Shaping an antibody Fv against a Parabacteroides DUF1834 family protein

Target sequence: MKHILEAVMERLQEQVPDLRYIAEDWGQLDFYNDAPPVKFPCALISVSNIKFESQTAGTRWATMTILIRVADAPAVSGTMAAPEAYRNRAFAIFDLMDTIGNVLYAFGGDEFNELEQKTITHYSREDAIREYAMLFETEYAIDSE

Starting Fv, heavy and light variable domains: VH: EVQLVESGGGLVQPGGSLRLSCAASEFSISRYRMSWVRQAPGKGLEWVSVILALGYTNYADSVKGRFTISRDNSKNTLYLQMNSLRAEDTGVYYCARSGLIDGDYWGQGTLVTVSS VL: DIQMTQSPSSLSASVGDRVTITCQASQDVYLDLNWYQQKPGKAPKLLIFDITNLQTGVPSRFSASGSGTDFTFTISSLQPEDIATYYCHQDDFLSGTFGQGTRLEIK

This is the structural model for those sequences.
């Protein structure tokens, strides 16, 4: 489990250099006193679900759902009346999500299967932070001893 | 080791143009956030312009419309095209790579003097 | 658009003194707060990033703290080689802003 999250985070760090903060999600955007302890734009990675199947001969398989919260806090207008540069800044989160999807497409390792992108969900917030949740799925074997 | 070497500074008259270059070694500039920062004589640091790996650019209000940041990935070189130069543009111009994961790197700077 | 107000603008202290420099941002800067040292004729050098983290090779006498809009930089025991100008710096996705700088001199 831990090595899969680390592999995804390292992949994003190497391949998506415009992400300014990549970390495990421990509530940085949800539970804070003064300001979220992050840099924007950021990606917060967590496991949203693991589904286990029993296998004969002591091998089990797990299906892991990985959630990547992509967040940004642009301070510019994204209207069609605004300068193009302001609109580009406001919409940069979409270019970042496209890049994340591309770099994680079919990404796998020795101990887990290639990731499959499942959904992107918009999360409305009561603050100036824009957030989307990207959902990926992978499988891995768990050996019984 | 990572190195950034600025060049192209010099003396220019008000209203003139100048193109600064920043040659990078040991990393690809296309993969990093690159910035120009200037410092007038005896004054503090002033951010001038940035270009992201995604290709987004931005400028300080004081230079917007007159300066253009760009890069040539085949030459691994960052540029700053400076047009309609003013006396207040005088200073040392640094290029910098901002990347907390791989460290923070600055060139030695190149002097631009705008004077009649 | 973001402003970084640094205080004091200059400071004289003796070797061994504790030195404190403050920085105030015009809006929340999250973790985007760094501290730079610049010696005369040299490029700036990053000392502290993400509010509190020491850059590799930076002596432990340097430290910083803060959150939101208010930040503090401290030299616990001033050394002769610490003569420099110090800047707080905020950077975000498409911009960066430096404080006005604090010139530090040793008596």

H: and L: mark the antibody's heavy and light chains, each numbered sequentially, and unprefixed residues belong to the target. The site is mostly loop, spanning Pro17 to Arg20 and Asp34 to Pro41, flanked by helical residues such as Gln13, Arg89 and Asp95. All structures and binding effects here are computed, and none has been tested experimentally. Each candidate is compared with the parent, the best design so far.

Would L:D28R/L:F93L be worth ordering? Yes, predicted binding improves. In CDR-L1, L:Asp28 only grazed the target, whereas arginine hydrogen-bonds to the Asp34 backbone and rests on Ala35. In CDR-L3, L:Leu93 keeps the phenylalanine's contacts with Asp18, Arg20, Pro41 and Arg89, giving up Ala92. Nearby, L:Asp92 gains a salt bridge to Arg89. Either substitution could be responsible, and both pass into the new parent.

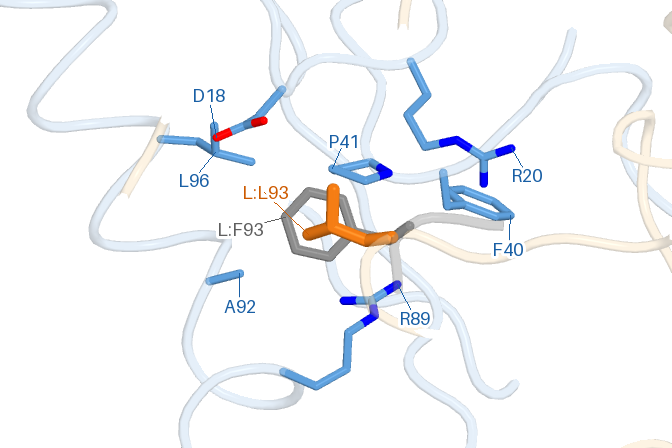
L:F93L near Asp18, Arg20, Pro41 and Arg89, with the old side chain gray, the new one orange and target residues blue. Each close-up shows one of several predicted models, with close polar atoms joined by dashes; some don't hold up in repeat predictions, and the text doesn't count them.

Does H:N58D/L:L31I/L:L93F sacrifice binding strength? Yes, predicted strength falls sharply, and the parent stays. The candidate has no reliable modeled pose. H:Asn58 was peripheral, and L:Phe93 was accommodated at the start, so suspicion falls on L:Leu31, which lay against Tyr21, Pro37 and Val38 and made a backbone hydrogen bond with Val38. Isoleucine branches closer to the backbone and might disturb that fit.

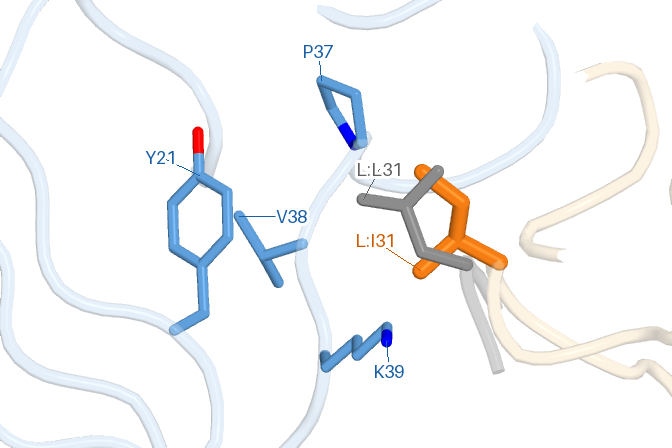
L:L31I beside Tyr21, Pro37, Val38 and Lys39.

Does H:L54R/L:D91Q lose or gain affinity? It loses predicted affinity and is set aside. In CDR-H2, H:Arg54 forms salt bridges with Asp18 and Asp95, but the leucine's contact with Leu96 disappears, as do the backbone hydrogen bonds from H:53 and H:54 to Asp18. L:Gln91 still touches Arg20, without the aspartate's salt bridge or backbone hydrogen bond. The new charge pairs apparently cannot repay these losses.

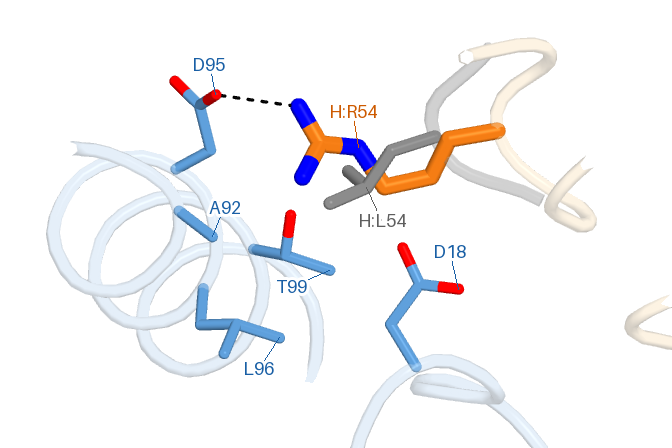
H:L54R among Asp18, Asp95 and Leu96.

Would H:R31F/L:D32L strengthen the grip? No, the predicted grip is far weaker, so neither substitution is kept. No convincing pose emerges. H:Arg31 only brushed the target in the parent, while L:Asp32 formed a salt bridge with Arg20 and touched Lys39. Placing uncharged leucine between those positive side chains is a plausible cause.

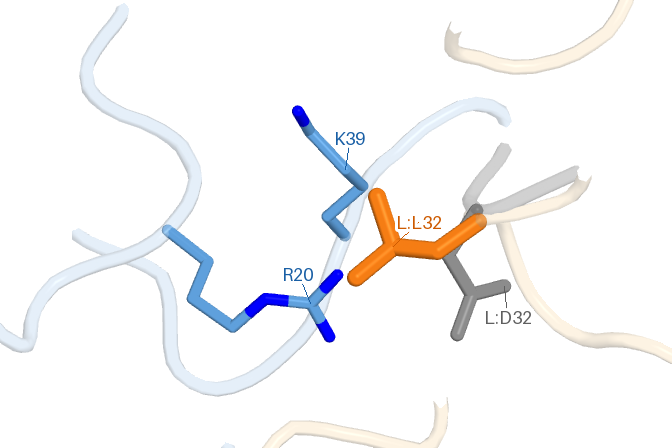
L:D32L near Arg20 and Lys39, with the candidate laid onto the parent's pose.

Does H:L100I/L:R28D/L:L93W bind better or worse than the parent? Much worse, by prediction, and the parent stands. L:Trp93 reaches further than leucine, adding Ala92, Leu96 and a hydrogen bond to Asp18. However, H:Ile100 in CDR-H3 loses the leucine's hold on Gln13, L:Asp28 gives up the bond to Asp34, and H:Leu52 slips off Asp18. More contact at one position does not guarantee a better interface.

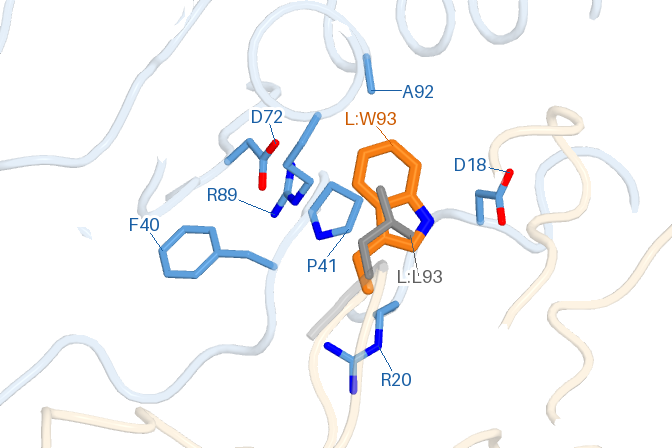
L:L93W surrounded by Asp18, Arg20, Pro41, Arg89 and Ala92.

Does H:N58D/L:D91K/L:L94F cost binding strength? Yes, modeled strength drops, and the candidate is discarded. H:Asp58 remains marginal, and L:Phe94 covers Asn88 and Arg89 just as leucine did. The likeliest culprit is L:Lys91, which replaces a salt bridge to Arg20 with a positive charge beside it. L:Leu93 also loses contact with that arginine.

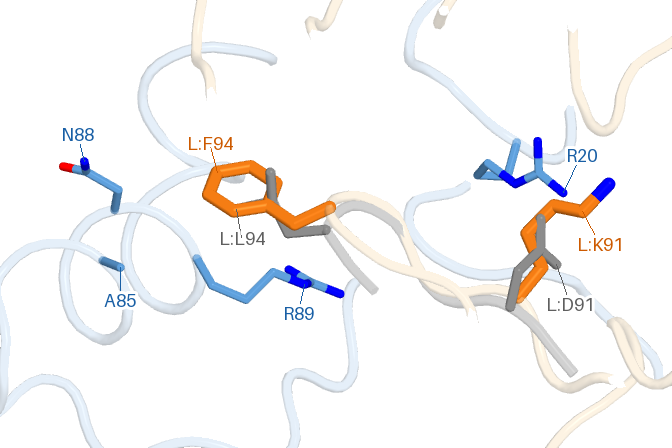
L:L94F and L:D91K with Arg20, Asn88 and Arg89.

Is affinity gained or lost with H:L100I/L:D91N/L:D92L? A great deal is predicted to be lost, leaving the parent in place. L:Asn91 merely touches Arg20, and L:Leu92 trades the Arg89 salt bridge for contact with Phe40. H:Ile100 shifts from Gln13 to Leu19 and Arg20, while L:Leu93 loses Asp18 and Arg20. Removing both acids from CDR-L3 probably suits this arginine-rich surface poorly.

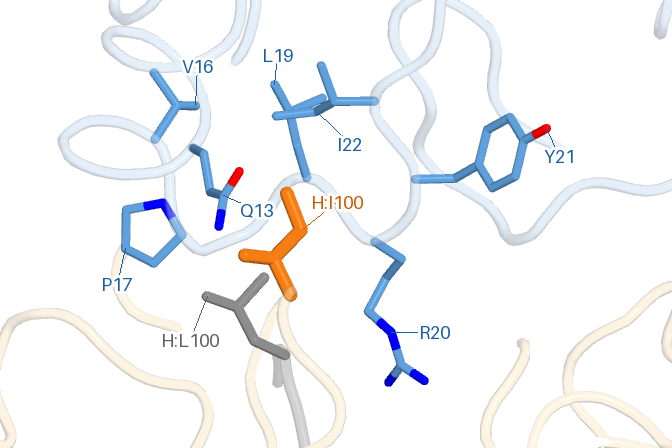
H:L100I near Gln13, Leu19 and Arg20.

Would H:L100R/L:L94M/L:G96S tighten the hold on the target? Yes, the predicted hold strengthens, and all three substitutions are carried forward. Where H:Leu100 simply lay against Gln13, arginine hydrogen-bonds to the backbone of Gln13, Pro17 and Leu19. Its long side chain ends in several hydrogen-bond donors, well suited to exposed carbonyls. L:Met94 retains the Asn88 and Arg89 contacts, and L:Ser96, like the glycine, makes no lasting contact. The arginine is the likeliest contributor, though it is not tested alone.

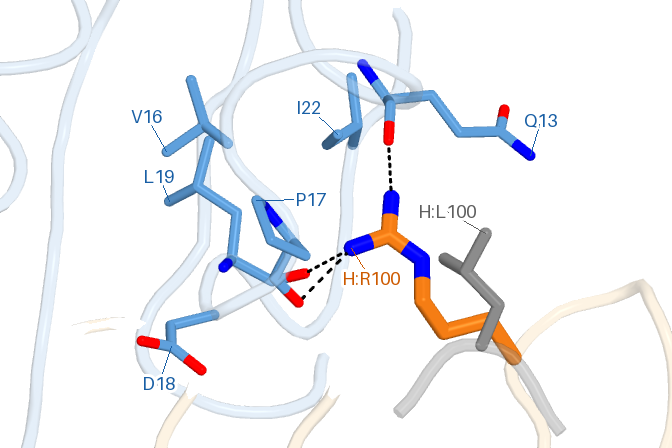
H:L100R alongside Gln13, Pro17 and Leu19.

Is H:L52Y/H:Y56L a better binder to order than this new parent? No, predicted binding drops steeply, and it is not adopted. The model cannot place it with confidence. H:Tyr56 lay against Asn88 and hydrogen-bonded to Asp95, a bond that leucine's side chain cannot make. At H:52, where leucine just skimmed Asp18, a bulky ring may also crowd CDR-H2.

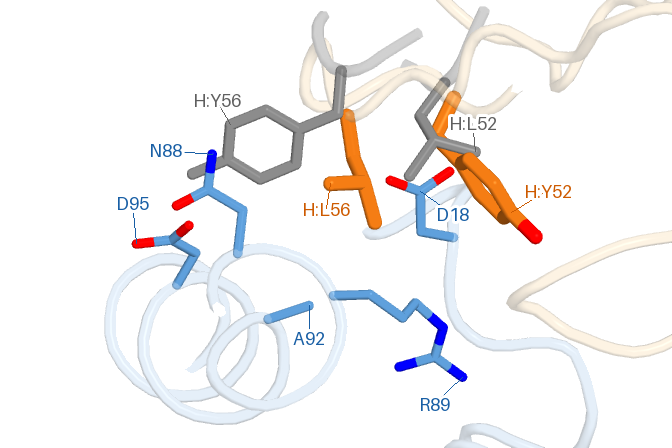
H:Y56L and H:L52Y near Asp18, Asn88 and Asp95.

Does H:R31T/H:L52K/L:Y30M give up binding strength? Yes, a large loss is predicted, and the parent is retained. Again there is no dependable pose. The substitutions remove H:Arg31, which in this parent bonds to the Glu14 backbone, and the L:Tyr30 ring, which covered Ala35, Pro36, Phe40 and Ala73. They also put a charge at H:52, near Asp18. Their separate effects cannot be untangled.

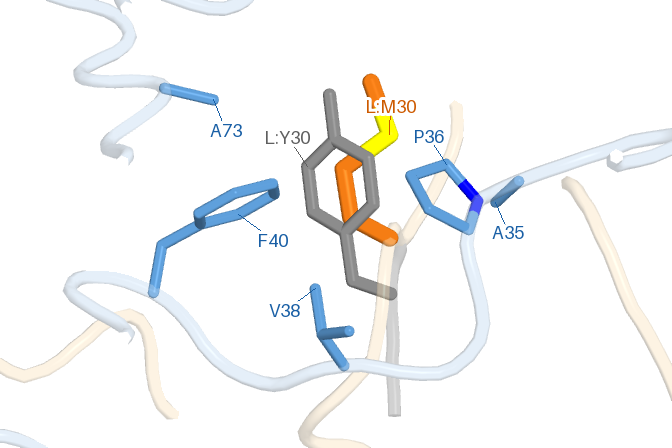
L:Y30M near Ala35, Pro36, Phe40 and Ala73, with the candidate superimposed on the parent's pose.

Which way does affinity move with L:D32L/L:D91T? Predicted affinity falls a long way, so both aspartates stay. Their salt bridges to Arg20 vanish, leaving L:Leu32 against Lys39 and L:Thr91 scarcely reaching Arg20. L:Leu31 also loses Tyr21 and its backbone bond to Val38. H:Asp102 picks up a salt bridge to Arg20, but this seems a poor replacement for the light chain's pair.

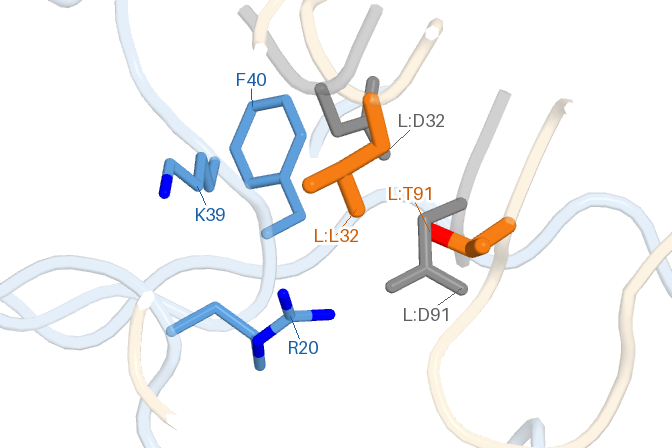
L:D32L and L:D91T beside Arg20, Lys39 and Phe40.

Would H:T57Q/L:Y30N firm up the interaction? No, the modeled grip weakens, and the parent is unchanged. H:57 hardly meets Ala85 with either side chain. L:Asn30 keeps Ala35, Pro36 and Phe40 but misses Ala73, and L:Asp91 loses a backbone hydrogen bond to Arg20. A small polar side chain probably covers this nonpolar patch less well than tyrosine.

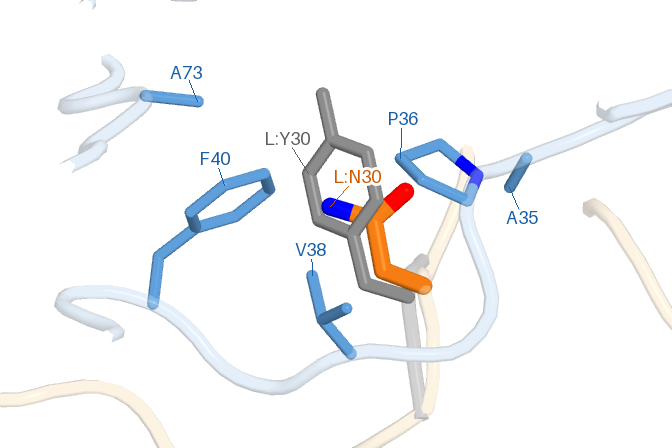
L:Y30N facing Ala35, Pro36, Phe40 and Ala73.

Does H:L52I/L:R28V outperform the parent? Yes, computed binding improves, and it becomes the parent. H:Ile52 sits against Asp18, which leucine only skimmed. L:Leu93 regains contact with Asp18, and L:Asp32 now also lies against Arg20. Closer packing here may outweigh two lost hydrogen bonds, from L:Arg28 to Asp34 and from L:Asp91 to Arg20. L:Val28 hardly touches the target, so arginine appears dispensable there.

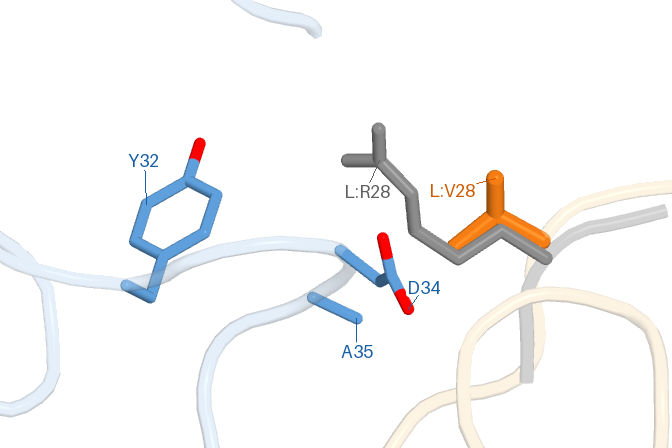
L:R28V near Tyr32, Asp34 and Ala35.

Does L:Y30F/L:L93V sacrifice strength? Yes, the predicted loss is large, and neither substitution is kept. L:Phe30 touches the same residues as tyrosine, the shorter L:Val93 no longer reaches Asp18, and L:Met94 loses Asn88. These modest contact changes do not explain the size of the drop.

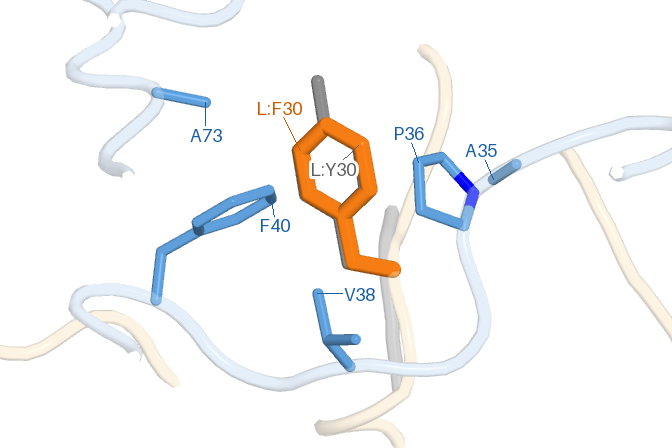
L:Y30F against Ala35, Pro36, Phe40 and Ala73.

The best design overall combines H:L52I/H:L100R/L:D28V/L:F93L/L:L94M/L:G96S. It has a confidently modeled interface and is predicted to bind far better than the starting Fv.

Final sequence: VH: EVQLVESGGGLVQPGGSLRLSCAASEFSISRYRMSWVRQAPGKGLEWVSVIIALGYTNYADSVKGRFTISRDNSKNTLYLQMNSLRAEDTGVYYCARSGRIDGDYWGQGTLVTVSS VL: DIQMTQSPSSLSASVGDRVTITCQASQVVYLDLNWYQQKPGKAPKLLIFDITNLQTGVPSRFSASGSGTDFTFTISSLQPEDIATYYCHQDDLMSSTFGQGTRLEIK

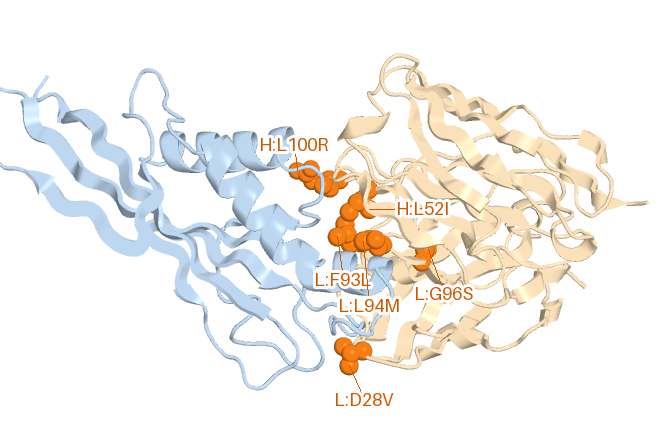
The final complex, with the target pale blue, the binder pale orange and side chains that differ from the start shown as orange spheres.

For this target, the predictions favor acids facing the basic residues: L:Asp32 and L:Asp91 at Arg20, L:Asp50 at Lys39, and L:Asp92 at Arg89. They favor a long hydrogen-bond donor, H:Arg100, at the backbone from Gln13 to Leu19, and aliphatic H:Ile52, H:Leu54 and L:Leu93 around Asp18. L:Tyr30 and L:Leu31 cover the loop from Ala35 to Phe40, while H:Tyr56 bonds to Asp95. L:28 and L:94 appear more flexible in what they accept.

The predictions argue against neutralizing or reversing the acids near Arg20, replacing either tyrosine, and trading the backbone bonds of CDR-H2 for new salt bridges. Every candidate combines substitutions, so these preferences remain inferences, best supported at Arg20, where the same pattern recurs.